# Shaping a minibinder against a TusD homolog

The target is the sulfurtransferase TusD homolog from Haemophilus influenzae.

Target sequence: MRYVIAVKSPIYGKQGAFLAYQFAESLIKKEHEISQIFFFQDGVSNGNALVYPANDEVNLQKHWQMFSITYNVPLHLCVAASQRRGVVDNLTTPTTAHYNLAEGFTIAGLGEFIAASLNADRVITL

Starting binder: SLNFKSPAERAAKRRTLRRLLRELDEEEIASIGNSRFLLEVRRILDMPPDDPLVREIEAMLRRAQQ

Every structure and binding change here comes from a model's assessment of the interface, not from a measurement.

## The polar contacts

Problem: The first mutant is E27L+S31Q, both in binder helix 2. E27 rests against target R84 and forms a salt bridge with it, while S31 grazes target A80 and L110. What happens to binding?

Solution: It is predicted to weaken sharply, so the starting design remains our template. Q31 meets target V79 and A80 and hydrogen-bonds to the A80 backbone. L27 still touches R84 but cannot pair with its charge. That loss may matter, though neither change is tested alone.

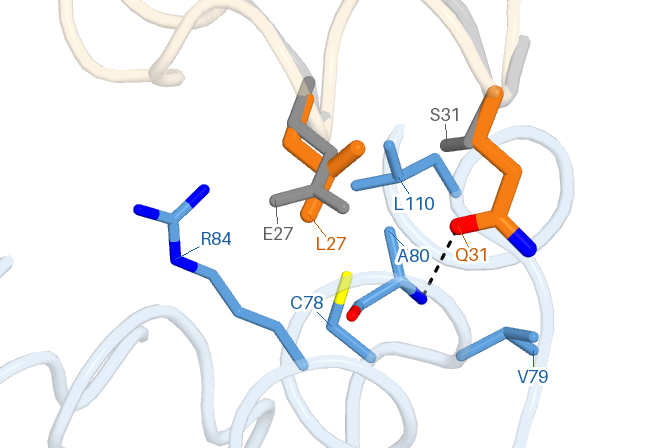
E27L+S31Q beside target C78, V79, A80, R84 and L110, with old side chains gray, new ones orange and target residues blue. Dashes in these pictures mark polar contacts in a single prediction; the description keeps to bonds found in a majority of the models.

Problem: K13, in binder helix 1, touches target L118 and hydrogen-bonds to the backbone of L118 and A120. E28, in helix 2, bonds to both the side chain and backbone of target Q41. How does K13V+E28R fare?

Solution: This mutant is predicted to bind far worse and is dropped. Its placement is too uncertain to read contacts from. Plausibly, valine cannot replace lysine's hydrogen bonds, and arginine cannot accept them as glutamate does.

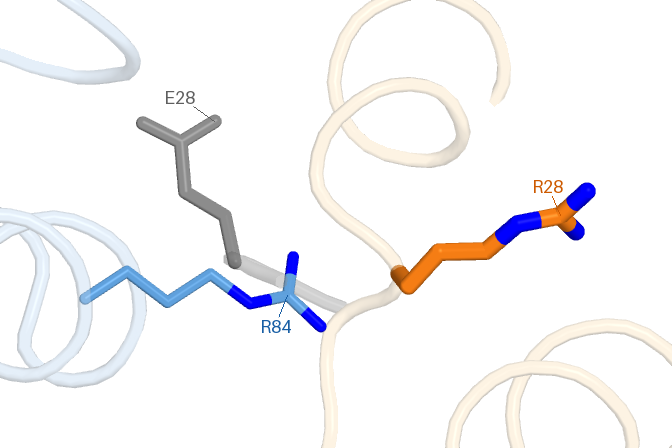
E28R near target R84, with the old binder overlaid on the new pose.

## The hydrophobic patch and its surroundings

Problem: Neither E40 in binder helix 3 nor L53 in helix 4 touches the target consistently. What does E40R+L53D do?

Solution: The pair is predicted to be harmful, and the template stays. R40 reaches target A115, binder L17 and V41 meet target L118, and binder S1 meets target N119. These gains don't explain the result. Aspartate is a poor helix former and might unsettle helix 4.

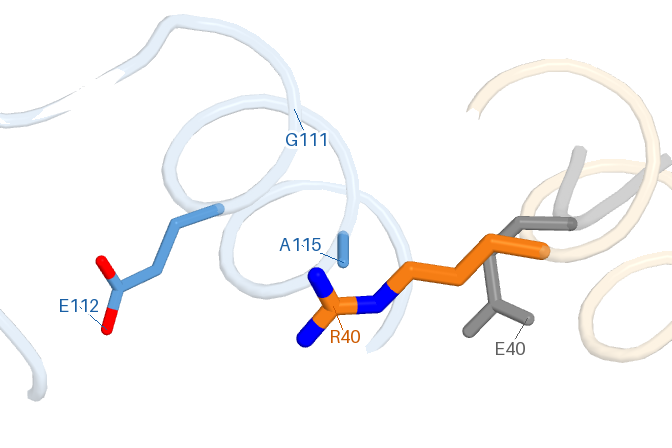
E40R with target G111, E112 and A115.

Problem: S1L puts leucine at the binder's N-terminus, where serine has no lasting target contact. Does it matter?

Solution: The change is predicted to be harmless but no help, so it is not kept. L1 finds no stable partner either, which probably explains why. Elsewhere, binder V41 gains target L118, and binder E27 stops packing against target R84.

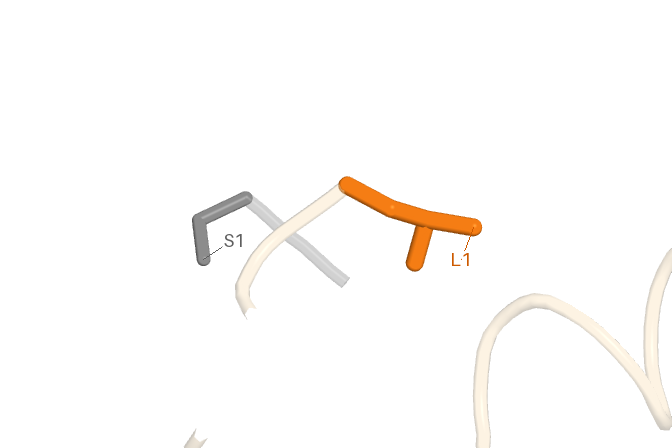
S1L, with no target residue close enough to draw.

Problem: Binder D25, in the loop after helix 1, brushes target Q41, and I44 in helix 3 lies against target A115 and L118. What about D25N+I44L?

Solution: Binding is predicted to weaken, and neither change is kept. N25 still only brushes Q41, while L44 leaves A115 and hardly reaches L118. Binder E28 also loses its bond to the Q41 backbone. Isoleucine's branching may fit this patch better, though D25N could share the blame.

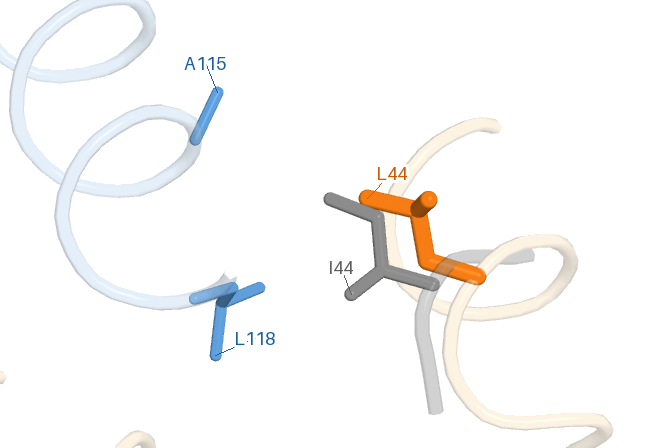
I44L beside target A115 and L118.

Problem: L20, in binder helix 1, sits against the hydrophobic target residues F113 and I114. How does L20I compare?

Solution: It is predicted to bind about as well, leaving the template as it is. I20 keeps F113 but loses I114, while binder V41 picks up target L118. The position appears to tolerate a reshaped hydrophobic side chain of the same size.

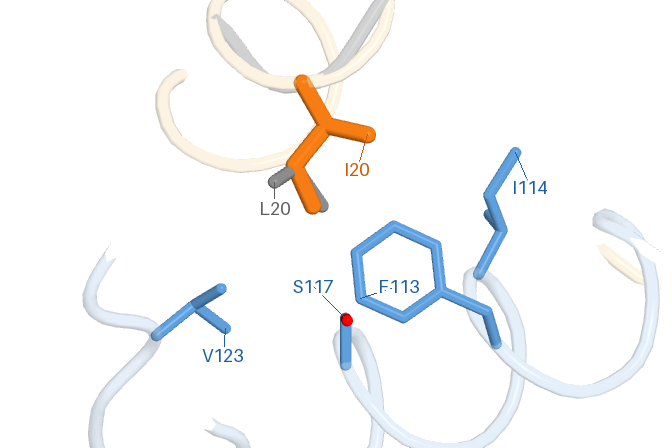
L20I among target F113, I114, S117 and V123.

Problem: K5F+E40R pairs an aromatic ring in the binder's N-terminal loop with the helix 3 arginine seen earlier. Neither K5 nor E40 has a regular target partner. What is the effect?

Solution: Together they are predicted to strengthen binding, and this mutant becomes the template. F5 skims target L118 and N119, R40 lies against target A115, and binder V41 meets L118. Arginine may also suit the nearby negative charge of target E112. Since E40R fared differently alongside L53D, the accompanying change evidently matters.

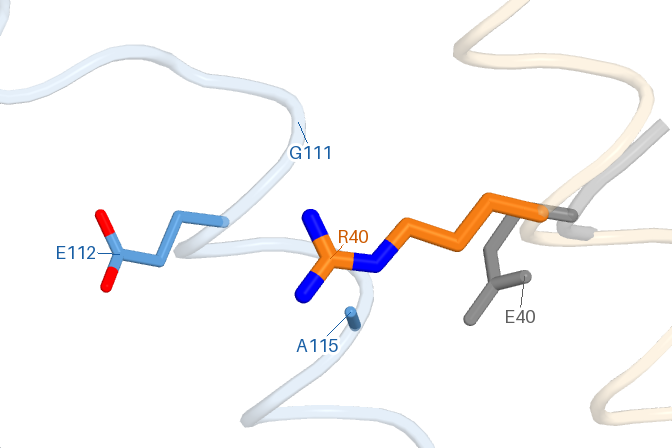
E40R near target G111, E112 and A115.

## The positions away from the target

Problem: E58, in binder helix 4, makes no sustained contact with the target. What comes of removing its charge with E58Q?

Solution: Predicted binding is essentially unchanged, and so is the template. Q58 also stays off the interface, a likely reason. Binder L20 trades target F113 for V123, while binder R40 and V41 slip off target A115 and L118, respectively.

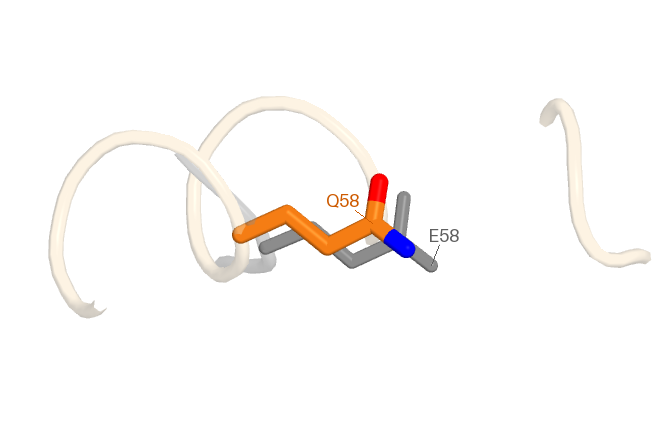
E58Q, with no target residue within drawing range.

Problem: I29L+E58Q repeats that change and adds one in binder helix 2, where I29 likewise has no consistent target contact. How does the combination do?

Solution: It is predicted to be slightly helpful, and both changes join the template. Neither new residue engages the target, so contacts offer no explanation. Because E58Q alone made little difference, the small gain probably depends on I29L.

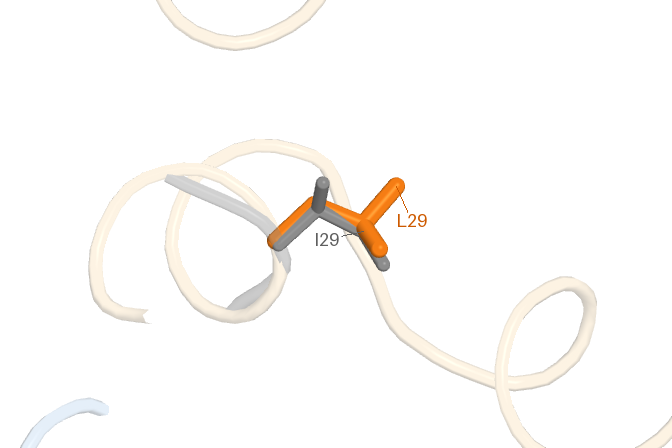
I29L, with no target residue near enough to show.

## The loops flanking helix 2

Problem: Binder loop residue D25 makes only glancing contact with target Q41. What does D25T do?

Solution: Threonine is predicted to be harmless, without earning a place in the template. T25 touches Q41 just as lightly. Binder R40 gains a hydrogen bond to the target G111 backbone, perhaps offsetting those lost from binder R19 to target V123 and from binder E23 to Q41.

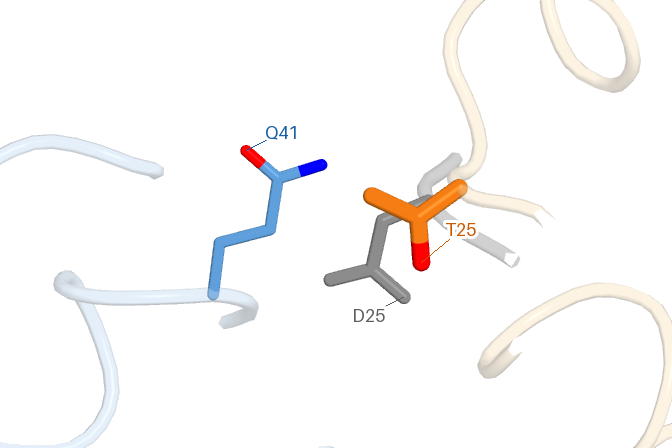
D25T next to target Q41.

Problem: In the same loop, binder L24 nestles against target F40 and L110, while L45 in helix 3 touches target L118. How does L24Y+L45M turn out?

Solution: The mutant is predicted to bind much worse and is set aside. Y24 keeps both partners and adds target F113, and M45 still touches L118. However, binder K13 loses its packing against L118 and its bond to target A120, and binder R19 loses its bond to target V123. The bulkier tyrosine may displace helix 1, though methionine's role is unresolved.

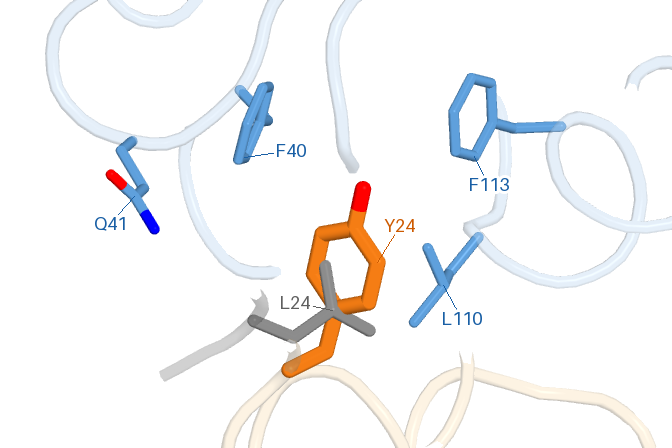
L24Y with target F40, Q41, L110 and F113.

Problem: L17I+L24S alters two binder leucines: L17 in helix 1, which now touches target L118, and L24, against target F40 and L110. Which way does binding move?

Solution: It is predicted to weaken, so both leucines stay. I17 touches target I114 as well as L118, but S24 loses F40 and scarcely reaches L110. Hydrogen bonds from binder E23 to target T125 and from binder E28 to the target Q41 side chain disappear. Serine is probably too small and polar for this spot, although its effect is not isolated.

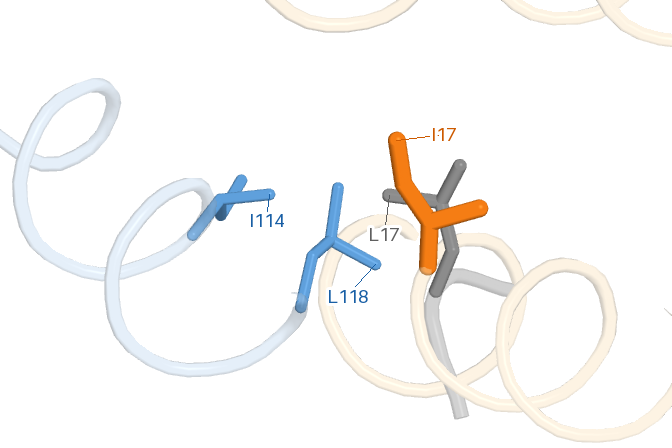
L17I beside target I114 and L118.

Problem: G33 sits in the binder loop between helices 2 and 3, with no persistent target contact. What does G33N bring?

Solution: This change is predicted to be helpful and enters the template. N33 has no stable target partner itself, but binder R40 gains a hydrogen bond to the target G111 backbone. Asparagine can adopt turn shapes typical of glycine while being less flexible, so it may steady the loop leading into helix 3.

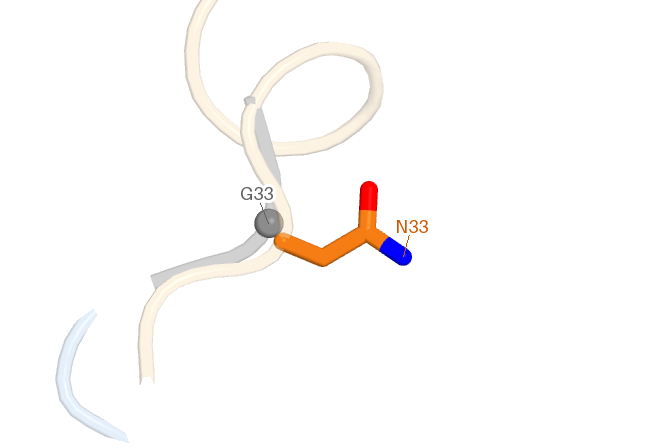
G33N, with no target residue close enough to appear.

## The acidic stretch and the outer loops

Problem: Binder E28 hydrogen-bonds to target Q41 and lies against both Q41 and target L110. What happens when E28F puts an aromatic ring there?

Solution: The change is predicted to be very harmful, and E28 stays. The model cannot place this mutant reliably, so its contacts are unknown. Phenylalanine cannot make glutamate's side-chain hydrogen bonds, and its bulk may also fit poorly. Here the effect traces to position 28 alone.

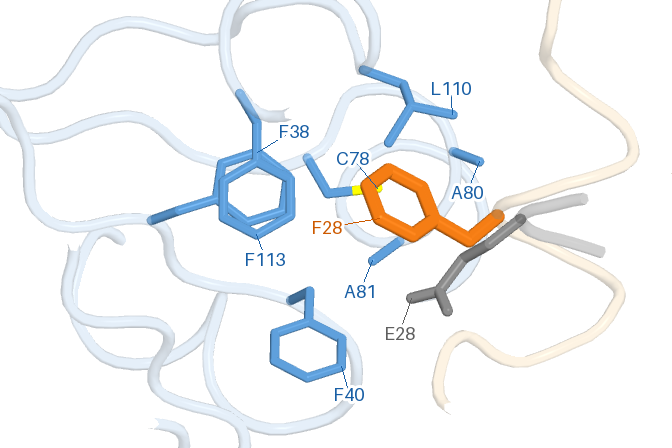
E28F among target F38, F40, C78, A80, A81, L110 and F113.

Problem: D25A+L53I shortens the binder loop residue that grazes target Q41 and reshapes L53, which sits off the interface in helix 4. What is the result?

Solution: Much weaker binding is predicted, and the template holds. A25 settles against Q41, and new contacts include a salt bridge from binder E27 to target R85, while binder L17 leaves target L118. This hardly accounts for so large a drop. Aspartate may help cap the start of helix 2, or leucine may support the binder's own fold.

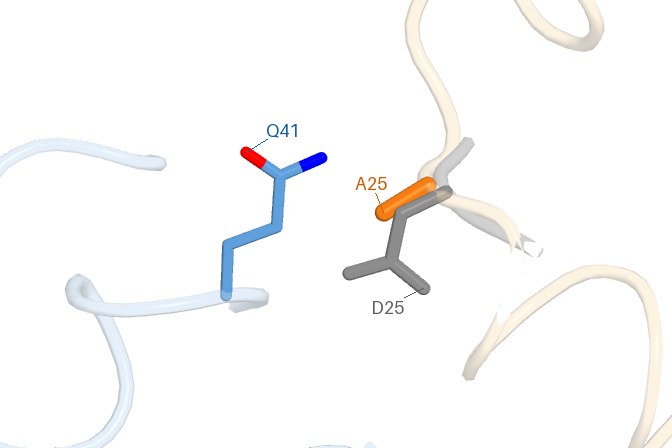
D25A beside target Q41.

Problem: F5K+M47F restores the binder's original lysine where F5 skims target L118 and N119, and replaces M47, a loop residue with no regular target contact. How does it compare?

Solution: It is predicted to bind worse and is not carried forward. Neither new residue holds on to the target. Binder R40 loses its bond to target G111, and binder V41 leaves L118. That fits a useful role for F5, but M47F could also be responsible.

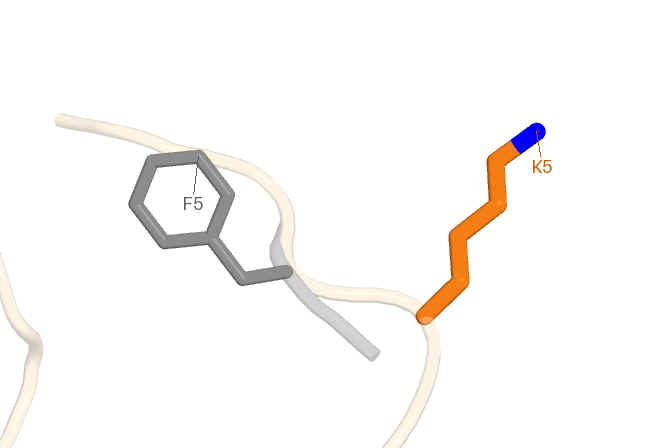
F5K with the old binder overlaid on the new pose and no target residue close enough to draw.

Problem: Binder E27 leans on target R84 and pairs with its charge, while R36 in helix 3 has no lasting target partner. What does E27D+R36E do?

Solution: The pair is predicted to leave binding about the same, so it is not adopted. D27 gives up the packing but keeps the salt bridge, E36 stays clear of the target, and binder E28 gains target F40. Set beside the mutant containing E27L, this suggests that charge matters more than length at position 27.

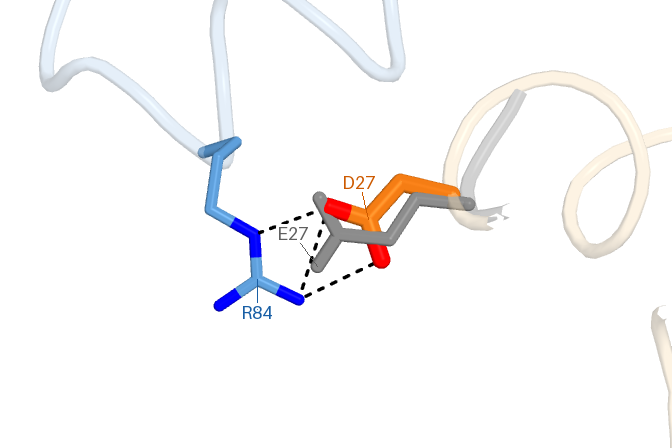
E27D next to target R84.

## The whole interface

The best design carries K5F+I29L+G33N+E40R+E58Q. It is predicted to bind far better than the start, and its interface is modelled with confidence.

Final binder: SLNFFSPAERAAKRRTLRRLLRELDEEELASINNSRFLLRVRRILDMPPDDPLVREIQAMLRRAQQ

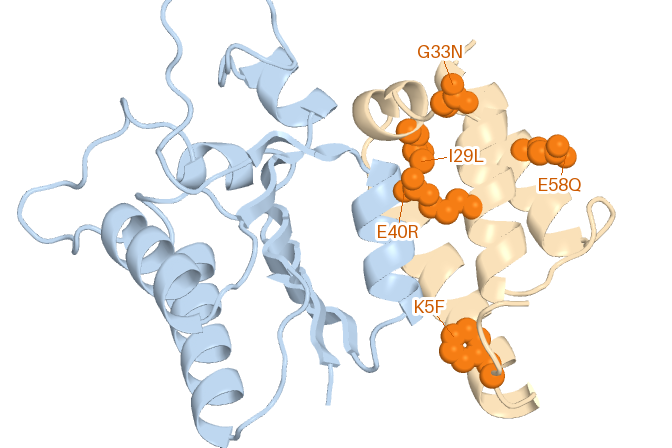
The final complex, with the target pale blue, the binder pale orange and side chains that differ from the start as orange spheres.

The predictions favor a binder that covers the target's hydrophobic surface with well-fitted nonpolar side chains. Binder L24 and I32 meet target L110, with L24 also against target F40. Binder L20 and F37 cover target I114, and binder L17, V41, I44 and L45 gather around target L118. Position 20 accepts leucine or isoleucine, but L24 and I44 look safest unchanged, although that evidence comes from paired changes.

Around this patch, the predictions favor polar partners. The clearest case is binder E28, hydrogen-bonded to target Q41. Either acidic residue serves at position 27, opposite target R84. Binder K13 and R19 donate hydrogen bonds to the target backbone, binder E23 bonds to target T125, and binder R40 reaches target G111 and A115. Positions with little direct contact count too: the model prefers binder N33, F5 together with R40, and, slightly, L29 with Q58.

The changes to avoid, by these predictions, are an aromatic ring at binder position 28 and, less certainly, removing the charge at 13 or 27, resizing L24 or replacing L53. Extra contacts alone are a poor guide, since several mutants gain them and are still predicted to bind worse.